Antibody Fv designs against a bacterial luciferase-like domain-containing protein

The binder covers a mostly helical surface of this luciferase-like protein, where glutamates surround exposed valines, a proline and a threonine. All structures and binding effects here are computed predictions, and they may be mistaken.

Target: MFYYLTEDRRQAEELLVEVVSPTLGRSVELLRERLLIGTPAECAEKLTRLQAAGVQRVFLWPVEDETSQLVRFHEQVLPQLPS

Starting Fv: VH: EVQLQESGPSLVKPSQTLSLTCSVTGDSVTRDVWSWIRKFPGNKLEYMGYIALNGNTYYHPSLKSRISITRDTSKNQYYLQLNSVTTEDTATYYCASRRYYVWGAGTTVTVSS VL: DIVLTQSPATLSVTPGDSVSLSCRASQSIYKYLHWYQQKSHESPRLLIKYADDRASGIPSRFSGSGSGTDFTLSINSVETEDFGMYFCQQVGDLPLTFGGGTKLEIK

Folding the sequences together gives this model.
């Protein structure tokens, strides 16, 4: 699953339109719903819903800024998840 | 800072294959959606296609039988190949980045006998 | 294909004038519209992205507005370096398409 953590809603939309949609060949509308692109809280909420639906593992791939995105995910998303 | 530069022949004969190179500096060719765009005499622009992060490609329907976009990660370049050209393919060809909105300076290709 | 119609084709003005350039889409593209400037012998330069978001380094005299089908690029107090070609690009649907351009020239 692709992810990108940002507090900037414009940046999230820009990445979906310019990068992720062309790369996956899917509509922006579908990808906005299914991917972890947004704030840490929004991403944590989606992962929590997947866990409640029985998903046990998710593979995560940062859209860009791999090192900083990995650190932000560890610091800002993981603490918001149920154990 | 990301920069793009087109290179290739300025003159191609009808029925031949047009081959252009885009050299990318400032980021990896694997980290963006890289476009080819051309401007015809009279200033009409046509979006020809792209190659994306995972190598997925898109081609304009009017070109789909003749066009190929590829890349070489070791050289940090991507390429346009346009087969069976006619004089209607005479244009200035640009490479461009979707993430950075940066275009190359363009290279003018004339298709003539 | 989404057709973008730019008007006028040519705009002749004196430096200091304020102008508006129009781009109309054949169907709704929400705000998925970019504005570029291209001067002779130069690369296209992004001015406005997503209808109204001025790109980094672009002077504040440039602004964009609109959504859906009708979009406007405004230049307050045109400067001599502003003369050249302006074109819009939609990124709402494939194939990506461009308008026919507006030439901004000195009167």
């Amino acid at each position: 699953m692709f992810y990108y953590l940002t507090e900037d809603r414009r940046q999230a939309e820009e990445l979906l339109v310019e990068v992720v949609s062309p790369t996956l060949g899917r509509s922006v509308e579908l990808l906005r719903e299914r991917l972890l692109i947004g704030t840490p809280a929004e991403c944590a909420e989606k992962l929590t819903r997947l866990q409640a639906a029985g998903v046990q593992r998710v593979f995560l791939w940062p859209v860009e800024d791999e090192t900083s995105q990995l650190v932000r995910f560890h610091e800002q998303v993981l603490p918001q998840l149920p154990s | 800072e990301v920069q793009l530069q087109e290179s290739g022949p300025s003159l191609v004969k009808p029925s031949q294959t047009l081959s252009l190179t885009c050299s990318v500096t400032g980021d990896s060719v694997t980290r963006d959606v890289w476009s080819w765009i051309r401007k015809f005499p009279g200033n009409k622009l046509e979006y020809m296609g792209y190659i994306a992060l995972n190598g997925n490609t898109y081609y304009h329907p009017s070109l789909k039988s003749r066009i190929s976009i590829t890349r070489d990660t070791s050289k940090n370049q991507y390429y346009l190949q346009l087969n069976s050209v006619t004089t209607e393919d005479t244009a200035t060809y640009y490479c461009a980045s979707r993430r950075y909105y940066v275009w190359g300076a363009g290279t003018t290709v004339t298709v003539s006998s | 294909d989404i057709v973008l119609t730019q008007s006028p084709a040519t705009l002749s003005v004196t430096p200091g004038d304020s102008v508006s350039l129009s781009c109309r889409a054949s169907q709704s593209i929400y705000k998925y519209l970019h504005w570029y400037q291209q001067k002779s012998h130069e690369s296209p330069r992004l001015l406005i992205k997503y209808a109204d978001d001025r790109a980094s380094g672009i002077p504040s005299r440039f602004s964009g507005s609109g959504s859906g089908t009708d979009f406007t690029l405004s230049i307050n107090s045109v400067e001599t370096e502003d003369f050249g070609m302006y074109f819009c690009q939609q990124v709402g649907d494939l194939p990506l398409t461009f308008g026919g351009g507006t030439k901004l020239e000195i009167k």

Binder residues are marked HC (heavy chain) or LC (light chain), and unmarked residues belong to the target. Numbering is sequential along each chain. The starting Fv is the first running best.

Design 1. HC Y50V and LC Y50V replace tyrosines in the second CDRs. HC Y50 rests on target P22 and hydrogen-bonds to its backbone, while LC Y50 lies across E14, V17 and E18 and hydrogen-bonds to E18. The design is expected to be a weaker binder than the running best. HC V50 only grazes P22, LC V50 makes no lasting contact, and HC N54 and HC N56 lose their bonds to T23. Valine is probably too short to stand in for these rings.

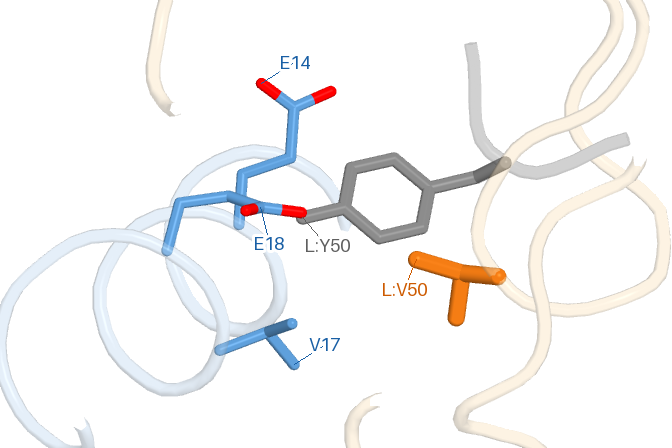
LC Y50V beside target E14, V17 and E18, with the old side chain gray, the new one orange and target residues blue. Throughout, dashed lines are the polar contacts of just the one model drawn; some don't hold up in repeat predictions, and the text doesn't count them.

Design 2. HC R98S removes a CDR-H3 arginine that salt-bridges to target E18 and bonds to the V17 backbone. LC Y32K replaces a CDR-L1 tyrosine that covers E13 and V17 and hydrogen-bonds to E13. A weaker binder is expected. HC S98 hardly reaches E18, and LC K32 brushes V17 and V28 without pairing with E13. The lost bonds and packing are the likely cost.

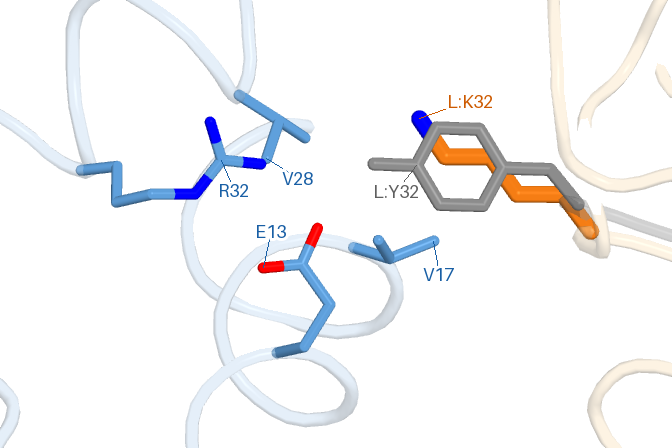
LC Y32K with target E13, V17, V28 and R32.

Design 3. HC Y50I and LC Y50F change the tyrosines bonded to the target P22 backbone and to E18. This pair is expected to give a weaker binder. HC I50 still sits against P22, and LC F50 against E14 and V17, but neither can hydrogen-bond, and HC Y101 leaves E14. Nonpolar bulk alone seems insufficient at one or both sites.

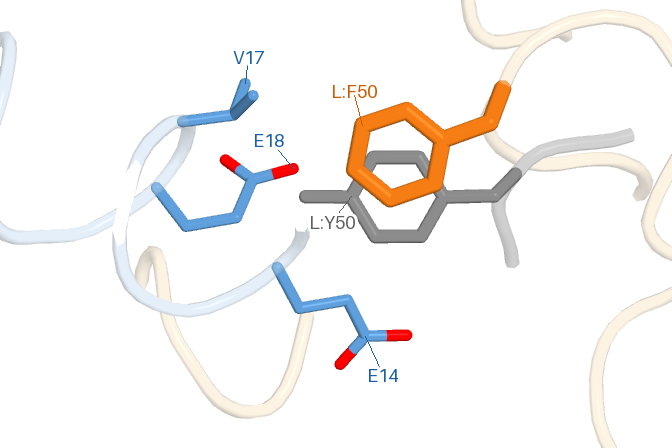
LC Y50F with target E14, V17 and E18.

Design 4. HC L53Y in CDR-H2 and LC V91M in CDR-L3 enlarge residues that touch target V19 and V17, respectively. The result is expected to be a weaker binder. Both contacts survive and HC Y53 bonds to the E18 backbone, but the pose shifts, taking HC A52 and HC N54 off T23. The extra bulk may displace CDR-H2.

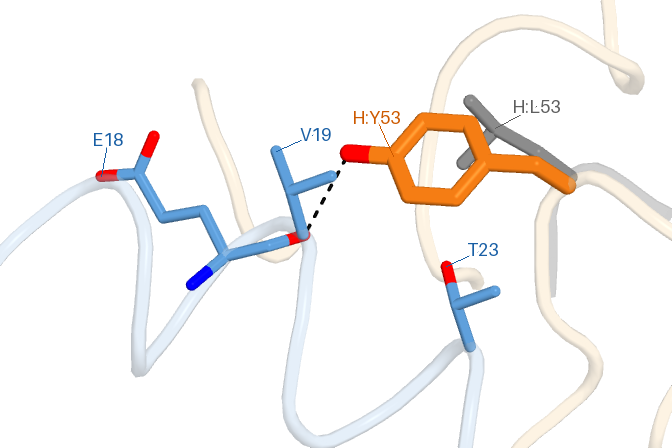
HC L53Y with target E18, V19 and T23, the old binder overlaid on the new pose.

Design 5. LC Y32F and LC Y50M alter the tyrosines that flank target V17 and bond to E13 and E18. The expectation is a much weaker binder. No reliable pose emerges, so the new contacts are unknown. Both hydroxyls are gone, which may leave those glutamates short of partners.

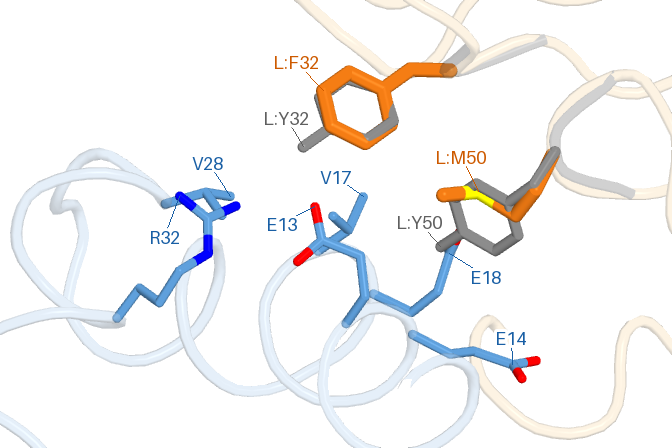
LC Y32F and LC Y50M overlaid on the running best's pose, with target E13, E14, V17, E18, V28 and R32.

Design 6. HC R98Q and LC H34W both change partners of target E18, the salt-bridging arginine and a hydrogen-bonding CDR-L1 histidine. This design is expected to be a far weaker binder, and it cannot be placed on the target with confidence. Glutamine lacks the charge, and tryptophan may crowd the space around E18.

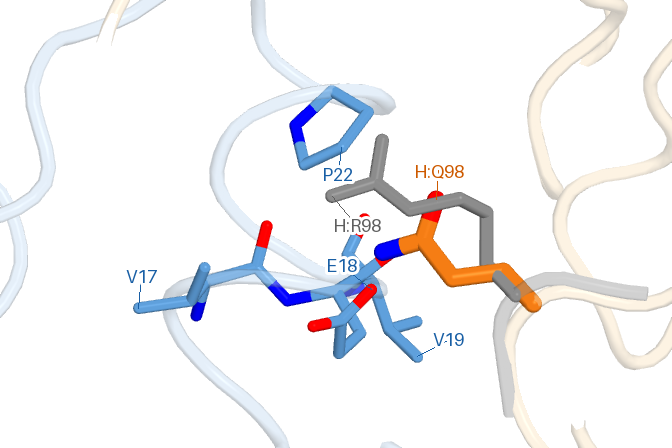
HC R98Q overlaid on the running best's pose, with target V17, E18, V19 and P22.

Design 7. HC R31I replaces the CDR-H1 arginine paired with target E66, and HC A52G removes a methyl group resting on T23. Together they are expected to make a weaker binder. HC I31 finds no stable partner and HC G52 scarcely meets T23. A new bond from the HC L53 backbone to T23 apparently fails to compensate.

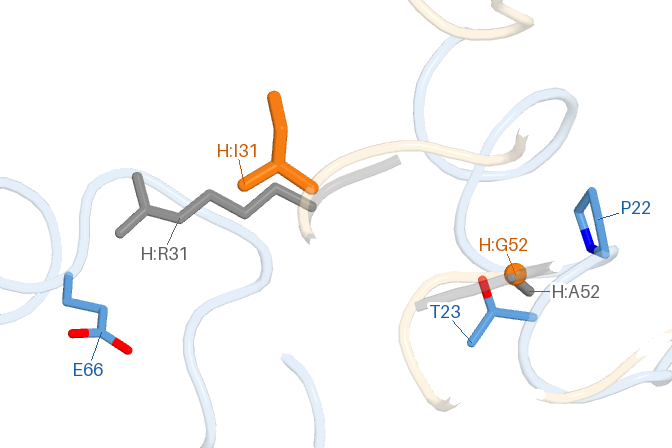
HC A52G and HC R31I with target P22, T23 and E66.

Design 8. LC K49Y replaces a framework lysine salt-bridged to target E14, and LC Y50V shortens its neighbor over E14, V17 and E18. A much weaker binder is expected, and the pose is unresolved. Design 1 keeps a pose with LC Y50V, so also losing the lysine may leave too little holding E14.

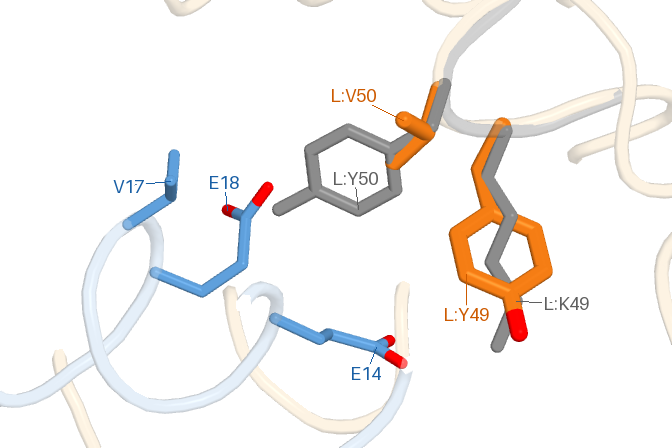
LC K49Y and LC Y50V overlaid on the running best's pose, with target E14, V17 and E18.

Design 9. HC V33P changes a CDR-H1 valine touching target V19 and P22, and LC Y32I replaces the tyrosine on E13 and V17. The variant is expected to be a weaker binder. HC P33 keeps only P22, while LC I32 meets V17 and V28 but leaves E13. The pose moves, loosening CDR-H2 and bringing LC D53 near E14, where like charges probably repel.

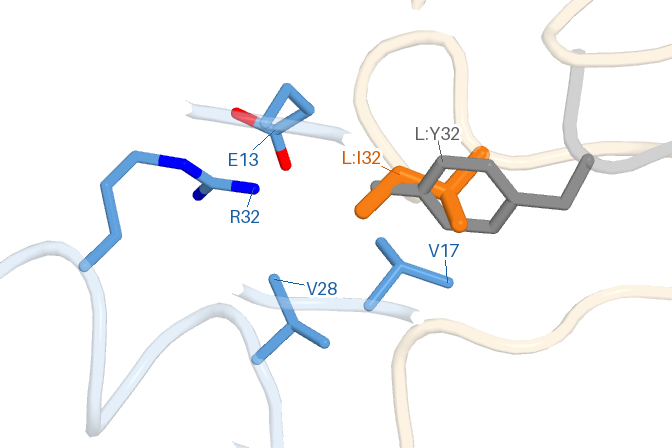
LC Y32I with target E13, V17, V28 and R32.

Design 10. HC R99L replaces a CDR-H3 arginine that lies against target V19 and salt-bridges to E64. LC Y32F removes the hydroxyl bonded to E13. Here the expected result is a weaker binder. Both new residues keep the old packing, which points to the lost polar bonds as the cause. Since LC F32 allows a pose here, the larger drop in design 5 probably involves LC Y50M.

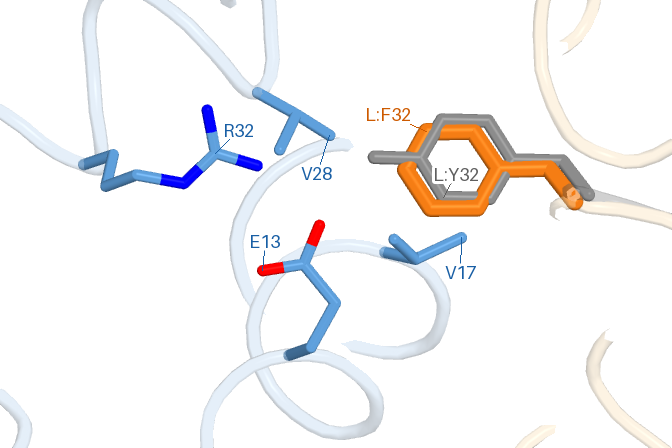
LC Y32F with target E13, V17, V28 and R32.

Design 11. HC L53Q puts an amide where leucine touches target V19, and LC Y32W enlarges the ring on E13 and V17. The pair is expected to yield a far weaker binder. With no trustworthy pose, contacts cannot explain the drop, though tryptophan, like the other replacements for LC Y32, lacks its hydroxyl.

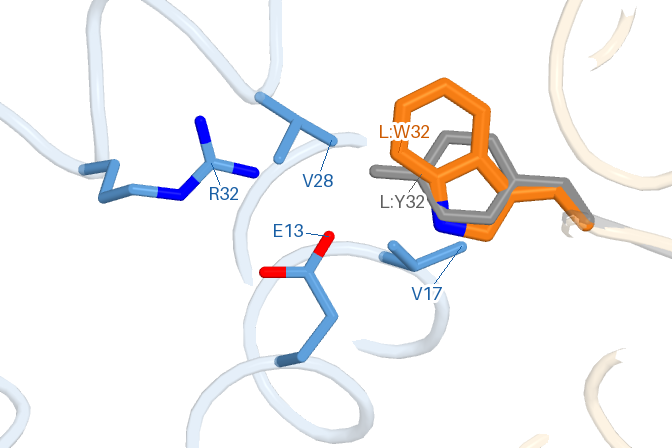
LC Y32W overlaid on the running best's pose, with target E13, V17, V28 and R32.

Design 12. HC N54R replaces a CDR-H2 asparagine that touches target T23 and bonds to its backbone. LC H34Y replaces the histidine bonded to E18. This is expected to be a much weaker binder, with no dependable pose. As in design 6, a larger ring at LC 34 may not fit, but neither design isolates that change.

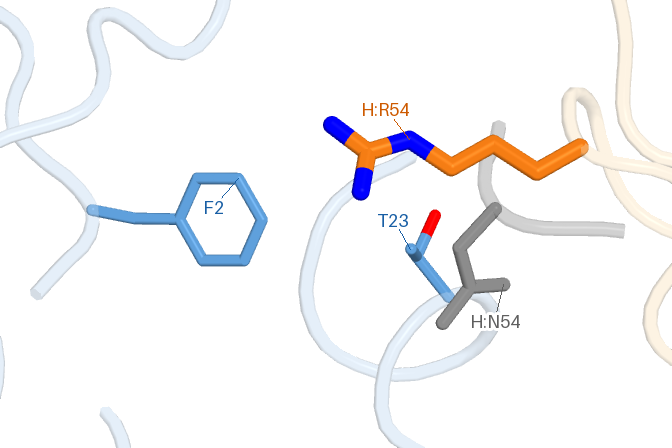
HC N54R with target F2 and T23.

Design 13. HC A52T and HC L53S change adjacent residues resting on target T23 and V19. The design is expected to be a weaker binder. HC T52 stays on T23, but HC S53 leaves V19 and only skims T23. HC Y50, HC N54 and HC N56 lose their bonds to the target backbone, suggesting that CDR-H2 needs a precise fit.

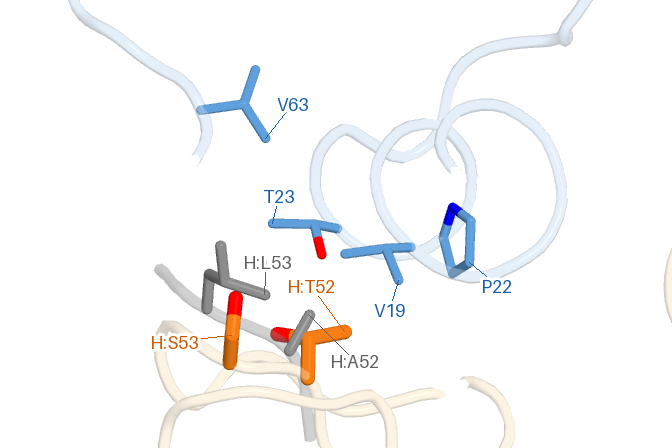
HC A52T and HC L53S with target V19, P22, T23 and V63.

Design 14. HC D32G in CDR-H1 and LC Y30K in CDR-L1 change residues with no consistent target contact. The design is expected to be a stronger binder and becomes the running best, so both mutations carry forward. LC K30 salt-bridges to target E29, and HC G32 lightly touches V19. HC L53 moves from V19 to T23, and HC R99 picks up L15. The new bridge and the removal of an aspartate near an acidic surface could both help.

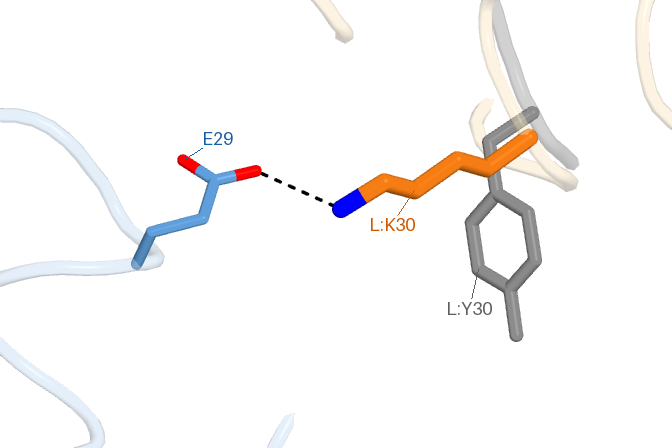
LC Y30K with target E29.

Design 15. HC Y100R changes a CDR-H3 tyrosine with no lasting target contact, and LC D53G removes a CDR-L2 aspartate salt-bridged to target R10. A stronger binder is expected, and both mutations join the running best. LC G53 gives up R10 and HC R100 only grazes E64, but HC R99 gains a salt bridge to E14. That bridge and a more positive overall charge may outweigh the lost pair.

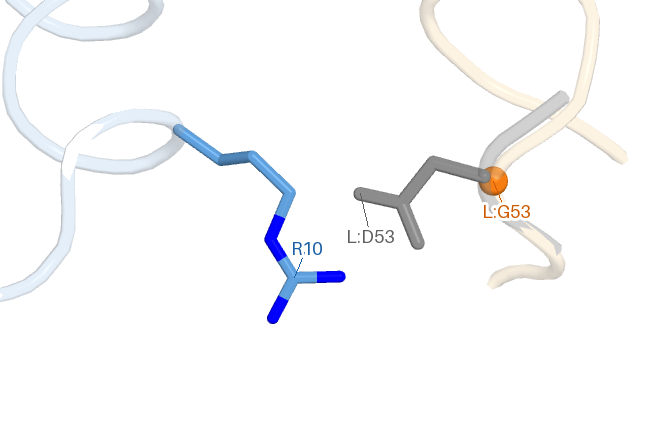
LC D53G with target R10.

Design 16. HC Y50H and LC Y50V revisit the tyrosines on target P22 and on E14, V17 and E18. Against the updated running best, this is expected to be a weaker binder. HC H50 preserves the packing and backbone bond at P22, whereas LC V50 merely brushes R10 and E14. The bridges from HC R31 to E66 and HC R99 to E14 also disappear. The lost LC ring is the likelier cause.

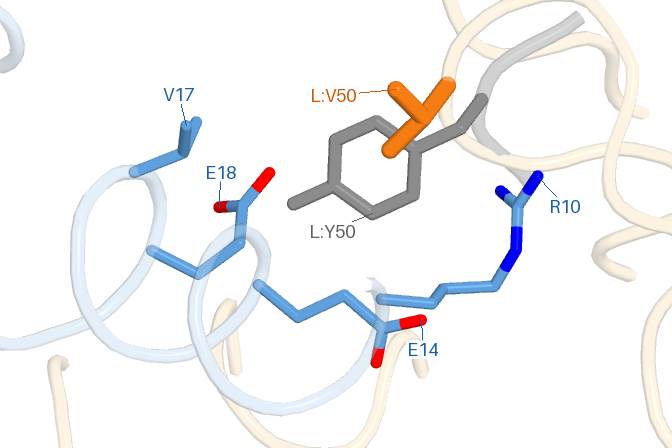
LC Y50V with target R10, E14, V17 and E18.

Design 17. HC N56R replaces a CDR-H2 asparagine bonded to the target T23 backbone, and HC R98Y replaces the arginine holding E18 and the V17 backbone. The outcome is expected to be a weaker binder. HC R56 bonds to the P22 backbone instead, and HC Y98 lies on E18 and P22 without the old polar bonds. HC R99 and HC Y101 switch their bonds from E14 to E18, apparently filling one gap by opening another.

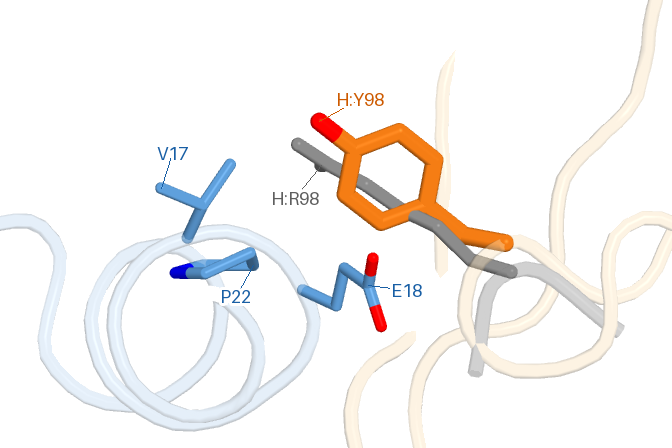
HC R98Y with target V17, E18 and P22.

Design 18. HC R98Y, at the arginine paired with target E18, now accompanies LC V91A, which trims a valine touching V17. This combination is expected to be a far weaker binder. HC Y98 rests on E18, the same switch away from E14 occurs, and LC A91 no longer reaches V17. That lost packing may explain the larger drop, although design 17 also differs at HC 56.

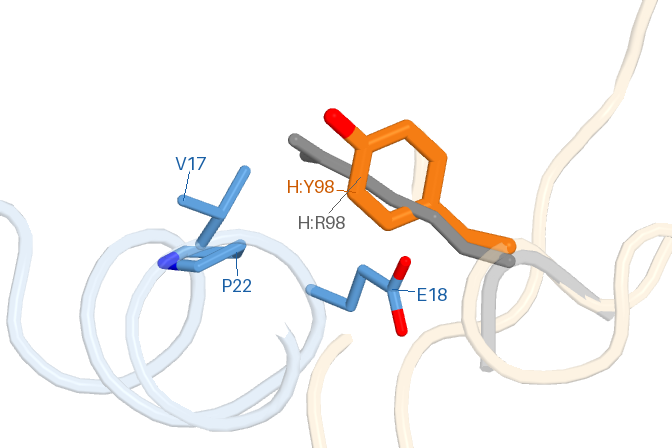
HC R98Y beside target V17, E18 and P22.

The overall best is design 15, carrying HC D32G, HC Y100R, LC Y30K and LC D53G. It is expected to be a much stronger binder than the starting Fv, with moderate confidence in its modelled interface.

Final Fv: VH: EVQLQESGPSLVKPSQTLSLTCSVTGDSVTRGVWSWIRKFPGNKLEYMGYIALNGNTYYHPSLKSRISITRDTSKNQYYLQLNSVTTEDTATYYCASRRRYVWGAGTTVTVSS VL: DIVLTQSPATLSVTPGDSVSLSCRASQSIKKYLHWYQQKSHESPRLLIKYADGRASGIPSRFSGSGSGTDFTLSINSVETEDFGMYFCQQVGDLPLTFGGGTKLEIK

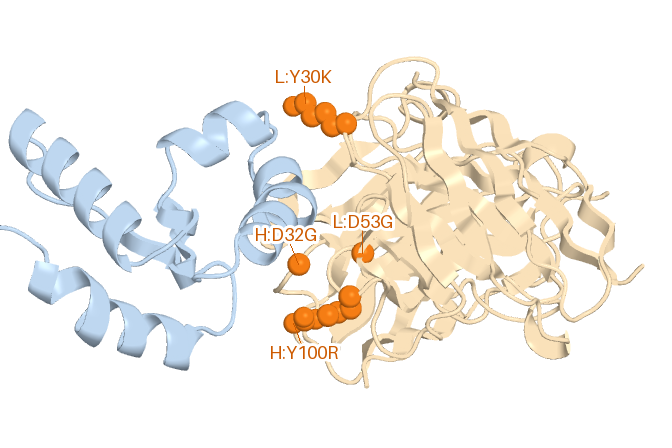
The final complex, with the target pale blue, the binder pale orange and side chains that differ from the start as orange spheres.

The predictions favor meeting this target's glutamates with positive charges and hydrogen-bond donors, though paired mutations leave individual contributions uncertain. E18 appears central, held by HC R98, LC H34 and LC Y50. E14 takes LC K49, HC R99 and HC Y101, and E13 takes the hydroxyl of LC Y32. At the edges, basic side chains at LC 30, HC 99 and HC 31 pair with E29, E64 and E66.

The nonpolar patch favors a close fit: tyrosines at LC 32 and LC 50 and valine at LC 91 around V17, and valine at HC 33 on V19 and P22. Tyrosine at HC 50 and asparagines at HC 54 and HC 56 bond to the backbone of P22 and T23, with HC A52 and HC L53 nestled against T23.

The predictions disfavor stripping the tyrosine hydroxyls, neutralizing the basic residues, enlarging LC H34 or reshaping CDR-H2. Added positive charge is favored at positions that had no steady contact, but not in place of a residue already hydrogen-bonded to the target.